# Nanobody mutations at the interface with a DUF6970 domain-containing protein

The target was a DUF6970 domain-containing protein from Hymenobacteraceae.

Target sequence: MKKEILTLLFAISFLTGCEDLDIAPGVPNCLEDKIKTLKKMSPCDTGNSVREFSFQDETVYVLSPGNCLRDGSAEVIDSDCNTLGKLGGLAGNDEINGVVFHTNATFVRTVWED

Starting nanobody, numbered sequentially along the chain: QVKLQESGGGLVQPGGSLRLSCASSVPVSSIDRMGWYRQAPGKQRELVAGISGSGRTLYADSVKGRFTISRDDAKNTVFLQMNSLTTEDTAVYYCNAFKFTGEFFVHYWGQGTQVTVSS

Folding the sequences together gives this model.
């Protein structure tokens, strides 16, 4: 009886810790699932992030894995979480929608990081 | 700023070999991905080979098995070994550093070195 209650509380603690993402307000609801996928696929325990930019008069999000291996690609999504493209990686991609991202985008804020 | 200086280009016969070198003004270990690009007359610049800070590599399909990218962190140098060259490999070859600045990924380019494959 007591042992089973303690085990259940311990398991609940693990579940609540894993599901509590500190995401900035005012972002698309679909972003949480994107962050969970990023954390699962990233080889890095920390340094993963999602940053908000203004790009071509639209809000976009850049989902960056941590840089522990220095060859990760960052996914760029729109406010509906549709993929626009990728930045970084071994291919050295720096374009979204056919234009160089860093000269056509303005950083707004970091909406999540671990 | 990353400054890059290529060397090792020249004239070579078909089937021959060349080794290109690229000296970096900053530690190659601090750069996310070093690469070699080439541009033939009238064509767009294209990626030939890349090597990450962790040593992972990527090659264009047209050069796989013939070209090898490598790095020497102690010398701050990246190399491109080019074997079994054909006339289609004739181009200006550019060293490239691709680095995350904290907000963006940015390309830095060398001046280029001419490779000419001709009988």
């Amino acid at each position: 009886m007591k042992k089973e209650i303690l085990t259940l509380l311990f398991a609940i603690s693990f579940l609540t810790g894993c599901e509590d993402l500190d995401i900035a307000p005012g972002v698309p609801n679909c972003l949480e699932d994107k962050i969970k996928t990023l954390k699962k696929m990233s080889p890095c325990d920390t340094g993963n992030s999602v940053r908000e930019f203004s790009f071509q008069d639209e809000t976009v999000y850049v989902l960056s894995p941590g840089n522990c291996l220095r060859d990760g690609s960052a996914e760029v999504i729109d406010s509906d979480c549709n993929t626009l493209g990728k930045l970084g990686g071994l291919a050295g991609n720096d374009e979204i929608n056919g234009v160089v991202f860093h000269t056509n985008a303005t950083f707004v804020r970091t909406v999540w990081e671990d | 700023q990353v400054k890059l200086q290529e060397s090792g280009g020249g004239l070579v016969q078909p089937g021959g070999s060349l080794r290109l070198s690229c000296a970096s003004s900053v530690p190659v270990s601090s750069i996310d991905r070093m690469g070699w690009y080439r541009q033939a007359p009238g064509k767009q610049r294209e990626l030939v080979a890349g090597i990450s800070g962790s040593g992972r590599t990527l090659y264009a399909d047209s050069v796989k098995g013939r070209f090898t990218i490598s790095r020497d962190d102690a010398k701050n140098t990246v190399f491109l070994q080019m074997n079994s060259l054909t006339t289609e490999d004739t181009a200006v070859y550019y060293c490239n550093a691709f680095k995350f600045t904290g907000e963006f990924f940015v390309h830095y380019w060398g001046q280029g070195t001419q490779v000419t494959v001709s009988s």

All structures and effects described here came from computational prediction, and none was confirmed by experiment.

## CDR1 and CDR3

Round 1 mutated isoleucine 31 to tryptophan in the binder's CDR1, where the isoleucine only grazed target Arg70. The modelled interaction got weaker, and the starting sequence remained the working design. Trp31 formed a backbone hydrogen bond to Arg70, while binder Tyr37 and Gly102 gained hydrogen bonds to target Ala91 and Arg51, respectively. These additions did not explain the decline, though the bulky ring may have suited the loop poorly.

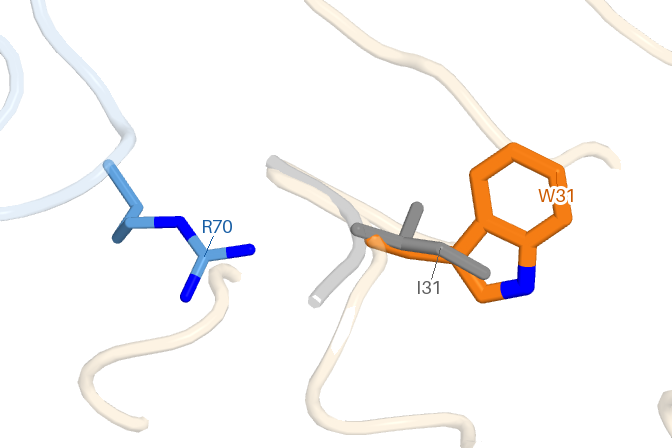
Isoleucine 31 to tryptophan beside Arg70, with the old side chain in gray, the new one in orange and the target in blue. Dashes in these pictures mark polar contacts in a single prediction; only those that persist from model to model count as bonds in the text.

Round 2 changed phenylalanine 104 to leucine in CDR3. The phenylalanine lay against target Phe53, Phe101, His102 and Ala105, a largely aromatic patch formed by a strand, a helix and a loop. Computed binding went down sharply, and the mutation was dropped. Leu104 still reached the three aromatic residues but lost Ala105, suggesting that a smaller aliphatic group could not replace the broad, flat ring.

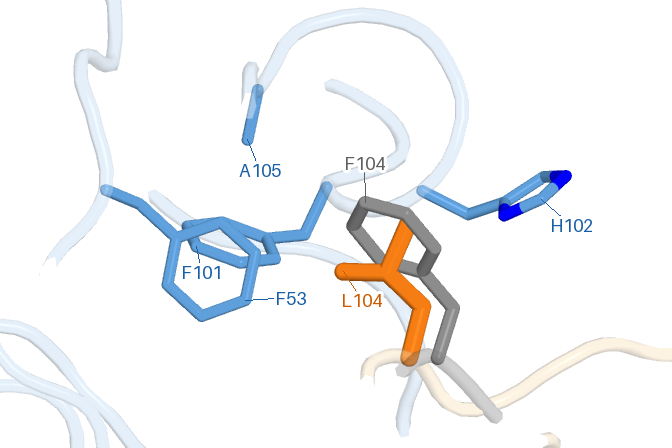
Phenylalanine 104 to leucine, with target Phe53, Phe101, His102 and Ala105.

In round 3, the same four target residues faced a mutation of phenylalanine 104 to aspartate. This was predicted to destabilize the complex greatly and was not kept. Asp104 held no stable contact, and binder Ser30 lost its hydrogen bond to target Arg70, although binder Phe100 and Thr101 picked up target Pro65 and Asn67. A short, charged side chain was probably ill suited to burial among rings.

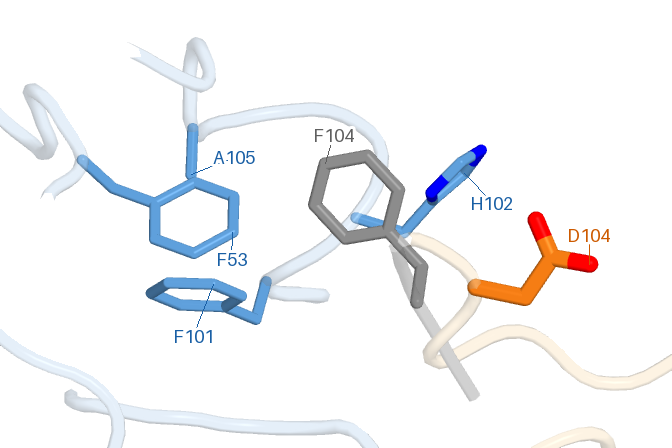
Phenylalanine 104 to aspartate, with target Phe53, Phe101, His102 and Ala105.

Round 4 returned to the binder's marginal contact with target Arg70, changing isoleucine 31 to phenylalanine. The variant was a much poorer predicted binder and was set aside. Phe31 also just brushed Arg70, so contacts offered no explanation. Together with round 1, the result suggested that this part of CDR1 accommodated aromatic bulk poorly.

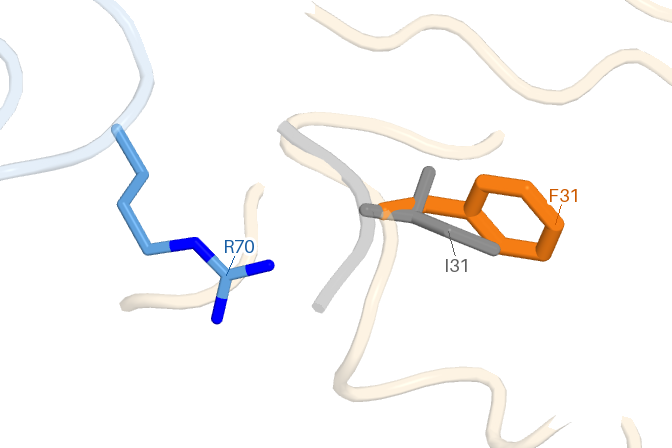
Isoleucine 31 to phenylalanine, with target Arg70.

Round 5 mutated phenylalanine 105 to tryptophan, at a CDR3 position resting on target Leu87 and Gly88. The modelled interaction got stronger, and this variant became the working design. Trp105 touched the same two residues. Glycine leaves its backbone accessible to a flat ring, and the larger indole may have covered that surface and the adjoining leucine more fully.

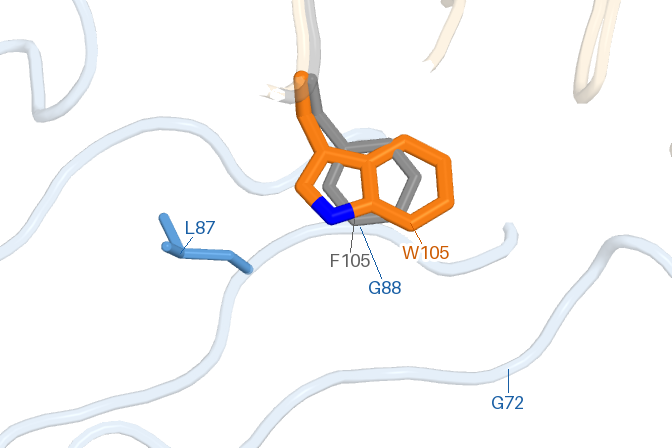
Phenylalanine 105 to tryptophan, with target Gly72, Leu87 and Gly88.

Round 6 changed glutamate 103 to tyrosine in CDR3. The glutamate had made a backbone hydrogen bond to target Arg51 and leaned on target Phe107. Computed binding went up, and Tyr103 joined Trp105 in the working design. The tyrosine lay against Arg51, Phe53 and Phe107 on the target's strands, while binder Phe100 lost its contact with Arg51. An aromatic ring can pair favorably with both arginine and phenylalanine, which plausibly accounted for the gain.

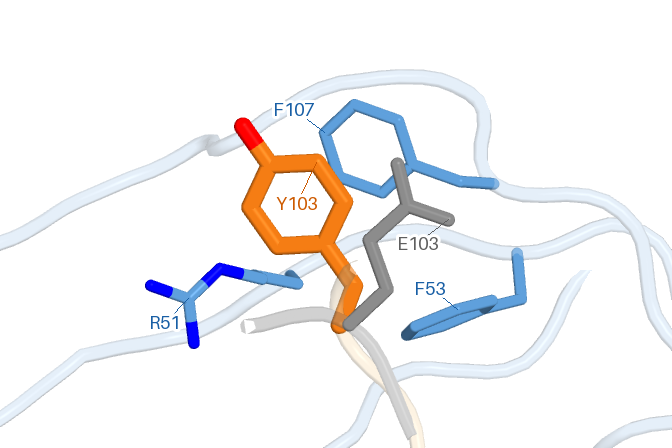
Glutamate 103 to tyrosine, with target Arg51, Phe53 and Phe107.

## Around target Arg70 and Arg51

Round 7 mutated aspartate 32 to asparagine in CDR1, where the aspartate had a hydrogen bond to target Asn67 and a salt bridge to target Arg70. Computed binding was essentially unchanged, and the working design kept its aspartate. Asn32 preserved the hydrogen bond without the salt bridge. Binder Ser52 and Arg56 gained contact with target Leu90, and binder Gly53 formed a backbone hydrogen bond with Arg70, whereas CDR3 lost two contacts, to target Phe53 and Ala105. Either the salt bridge contributed little or these shifts offset its loss.

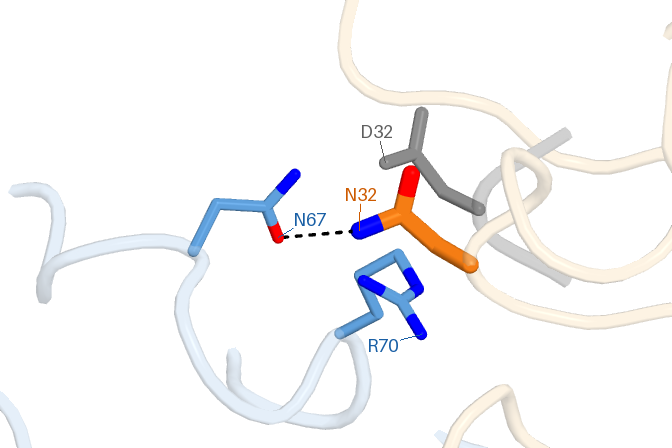
Aspartate 32 to asparagine, with target Asn67 and Arg70.

Round 8 changed tyrosine 103 to aspartate, replacing the binder ring that lay against target Arg51, Phe53 and Phe107. The mutation was predicted to destabilize the complex, so the tyrosine stayed. Asp103 made a salt bridge and a backbone hydrogen bond to Arg51 and still touched Phe107, but no longer reached Phe53. With both acidic residues behind tyrosine, this site appeared to reward aromatic surface more than charge pairing.

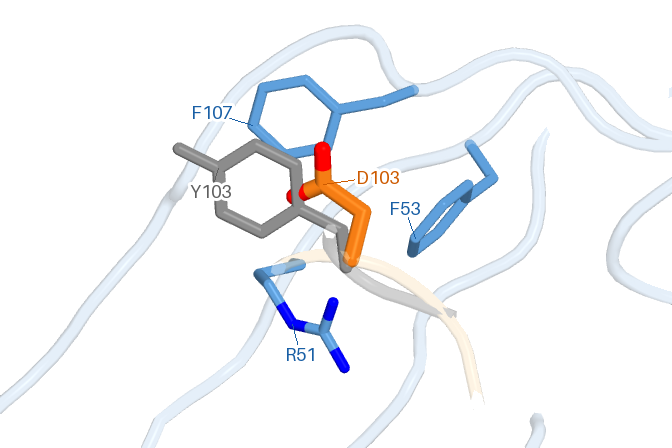
Tyrosine 103 to aspartate, with target Arg51, Phe53 and Phe107.

In round 9, the mutation was glycine 53 to proline in CDR2, at a position that scarcely met target Arg70. The modelled interaction held roughly steady, and the working design was left alone. Pro53 settled against Arg70. The loop seemed to tolerate the rigid ring, but the added contact brought no evident benefit by itself.

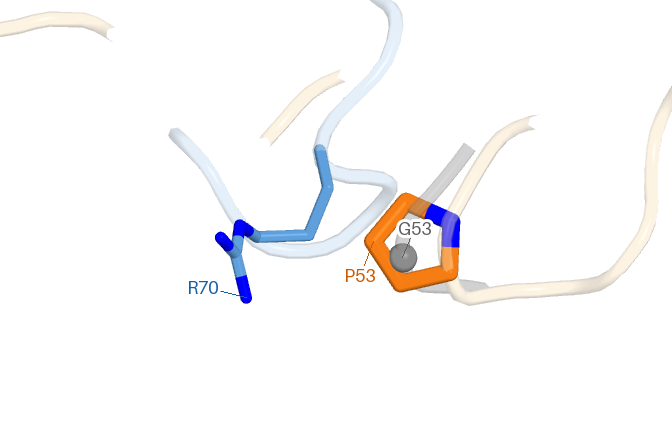
Glycine 53 to proline, with target Arg70.

## Around target Leu90 and Ala91

Round 10 mutated glycine 50 to phenylalanine in CDR2, where the glycine was only marginally in touch with target Leu90. The result was a poorer predicted binder and was discarded. Phe50 found no lasting partner. Binder Leu47 and Leu58 both lost target Ala91, while binder Arg33 and Phe98 gained target Gly92 and Asn93. The ring may have taken up space the target loop needed, shifting it away from the two leucines.

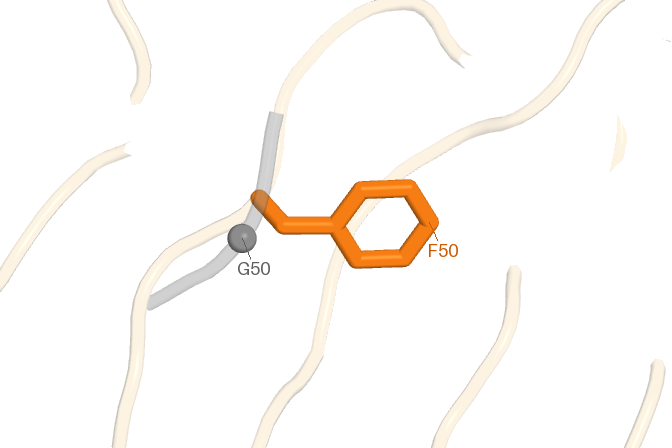
Glycine 50 to phenylalanine, with no target residue near enough to be drawn.

Round 11 altered the same position at the edge of target Leu90, this time from glycine 50 to glutamate. Computed binding fell steeply, and the glycine was retained. The complex could not be modelled with confidence, so no new contacts could be assigned. Crowding would fit both substitutions, and placing a charge beside a nonpolar loop may have added a further cost.

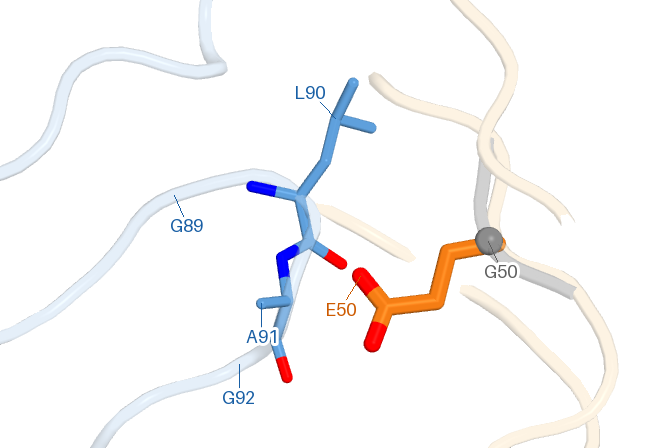
Glycine 50 to glutamate, overlaid on the earlier design's pose, with target Gly89, Leu90, Ala91 and Gly92.

Round 12 changed arginine 33 to tryptophan in CDR1. The arginine had rested on target Leu90 and donated a hydrogen bond to its backbone. The modelled interaction weakened, and the mutation was not adopted. Trp33 touched Leu90 and Ala91 but lacked the hydrogen bond. Binder Leu47 and Leu58 again lost Ala91, and binder Ser52 lost its packing against target Asp71, despite new contacts from binder Arg56 and Phe98. Arginine's slender chain and polar tip probably matched this loop better than a wide ring did.

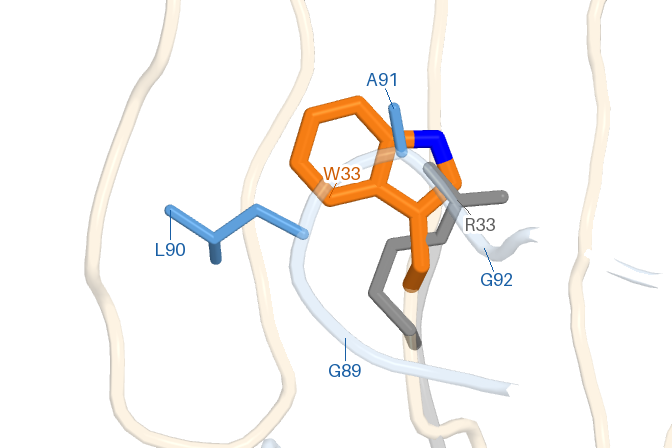
Arginine 33 to tryptophan, with target Gly89, Leu90, Ala91 and Gly92.

## Across the three CDR loops

Round 13 combined serine 30 to threonine, arginine 33 to glutamine, serine 54 to lysine and phenylalanine 98 to histidine. In CDR1, Ser30 had skimmed target Arg70 and Arg33 had engaged target Leu90. Ser54 in CDR2 had hydrogen bonded to the backbone of target Leu69, and Phe98 in CDR3 had covered target Gly88 and Gly92. The set was predicted to destabilize the complex severely, and none of it was kept. No reliable binding arrangement emerged. Disturbing both sides of the target's glycine-rich loop was a plausible cause, but no single mutation could be blamed.

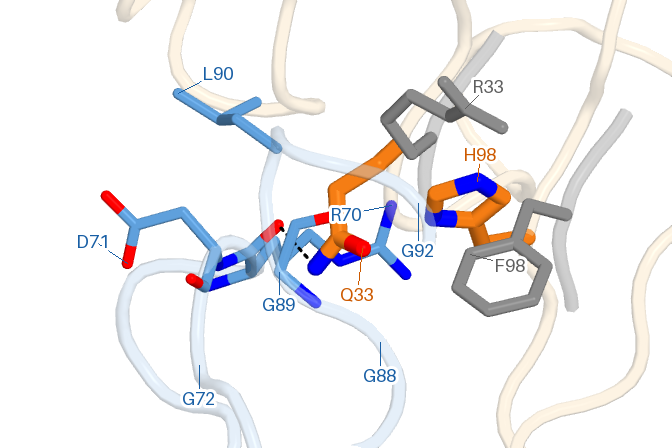
Arginine 33 to glutamine and phenylalanine 98 to histidine, with target residues including Arg70, Asp71, Gly88, Leu90 and Gly92.

Round 14 combined aspartate 32 to asparagine, glycine 53 to proline, threonine 101 to glutamate and valine 106 to isoleucine. Binder Asp32 had engaged target Asn67 and Arg70, and binder Gly53 had grazed Arg70. In CDR3, Thr101 had no consistent partner and Val106 touched target His102. The variant was a better predicted binder, and all four mutations entered the working design.

Asn32 now hydrogen bonded to the Arg70 backbone, Pro53 lay against that arginine, Ile106 kept His102, and Glu101 remained without a steady contact. Binder Arg56 gained target Leu90, while Tyr103 lost target Phe53. The first two mutations had each been neutral alone, so the gain could have come from their pairing, from the CDR3 mutations or from both.

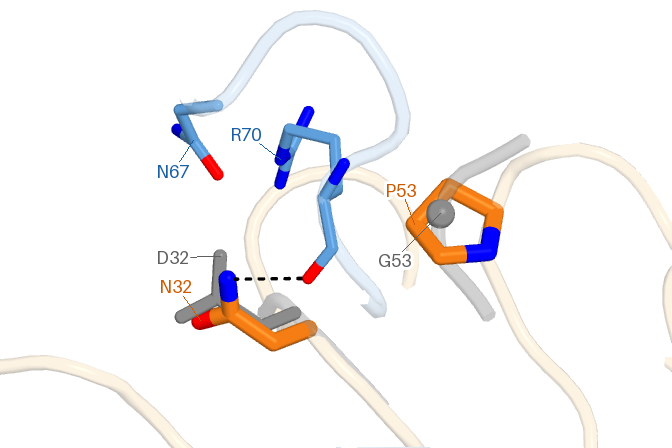
Aspartate 32 to asparagine and glycine 53 to proline, with target Asn67 and Arg70.

Round 15 mutated tryptophan 105 to threonine, at the binder's contact with target Leu87 and Gly88. Computed binding went down by a wide margin, and the tryptophan was retained. Thr105 instead touched target Asp94 and hydrogen bonded to target His102. Binder Arg33, Ser54 and Arg56 gained hydrogen bonds, but Ser30 lost its bond to target Arg70, and packing on target Asp71 and Phe107 diminished. The order of tryptophan, then phenylalanine, then threonine suggested a need for broad ring coverage that polar contacts could not replace.

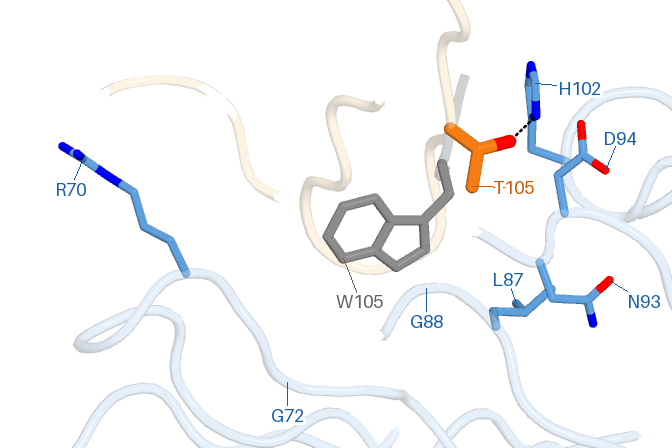
Tryptophan 105 to threonine, with target residues including Leu87, Gly88, Asp94 and His102.

Round 16 changed phenylalanine 104 to isoleucine, where the binder ring met target Phe53, Phe101, His102 and Ala105. The modelled interaction got weaker, and the phenylalanine stayed. Ile104 reached only His102. Binder Ile106 lost His102 and CDR2 loosened its hold on target Asp71, though binder Phe98, Phe100 and Tyr103 each gained a contact. All three replacements pointed to a preference for a ring here, but the contacts did not explain why leucine, tested in an earlier background, had cost more.

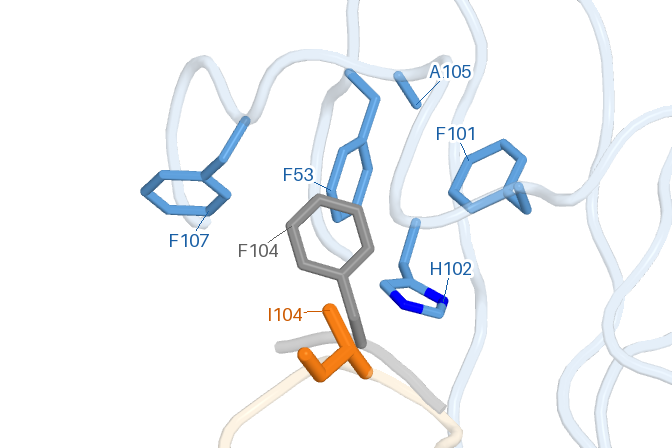
Phenylalanine 104 to isoleucine, with target Phe53, Phe101, His102, Ala105 and Phe107.

Round 17 mutated threonine 57 to leucine in CDR2, at a position on the fringe of target Leu90. Computed binding stayed about level, and the mutation was not carried forward. Leu57 was equally peripheral, so its extra hydrophobic surface probably went unused.

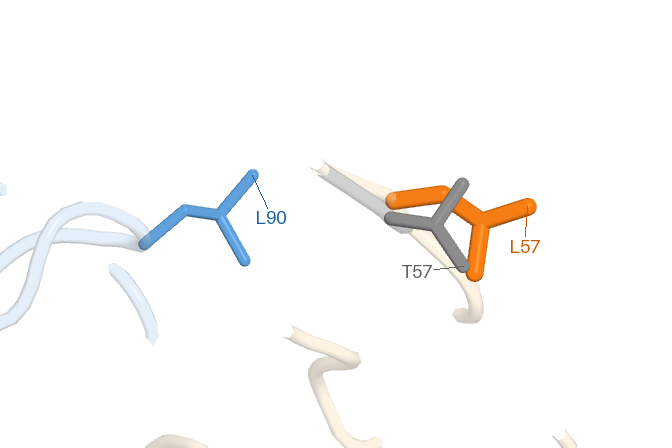
Threonine 57 to leucine, with target Leu90.

## The complete interface

The best design was the one reached in round 14, carrying Asn32, Pro53, Glu101, Tyr103, Trp105 and Ile106. It was a far better predicted binder than the starting nanobody, and its interface was modelled with confidence.

Final sequence: QVKLQESGGGLVQPGGSLRLSCASSVPVSSINRMGWYRQAPGKQRELVAGISPSGRTLYADSVKGRFTISRDDAKNTVFLQMNSLTTEDTAVYYCNAFKFEGYFWIHYWGQGTQVTVSS

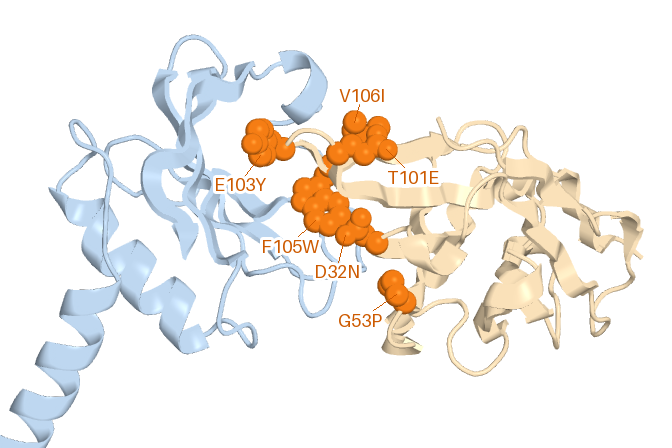
The final complex, with the target in pale blue, the binder in pale orange and the side chains that differ from the start as orange spheres.

The predictions favored three consecutive aromatic residues in CDR3: tyrosine at 103 against target Arg51 and Phe107, phenylalanine at 104 in the patch around target Phe53, Phe101 and His102, and tryptophan at 105 over target Leu87 and Gly88. Along the target's glycine-rich loop, they favored arginine at binder position 33 to bond with the Leu90 backbone, and glycine at 50, apparently to leave room. Binder Leu47, Leu58, Phe98 and His107 also lined that loop, while Ser52 and Arg56 held target Asp71, although none of these was tested alone. Near target Arg70, neutral Asn32 and Pro53 were favored only as part of a set with binder Glu101 and Ile106.

The predictions argued against aromatic bulk at binder positions 31, 33 and 50, an acidic side chain at 50, and smaller or charged replacements for the three CDR3 rings, even when those brought new hydrogen bonds or a salt bridge.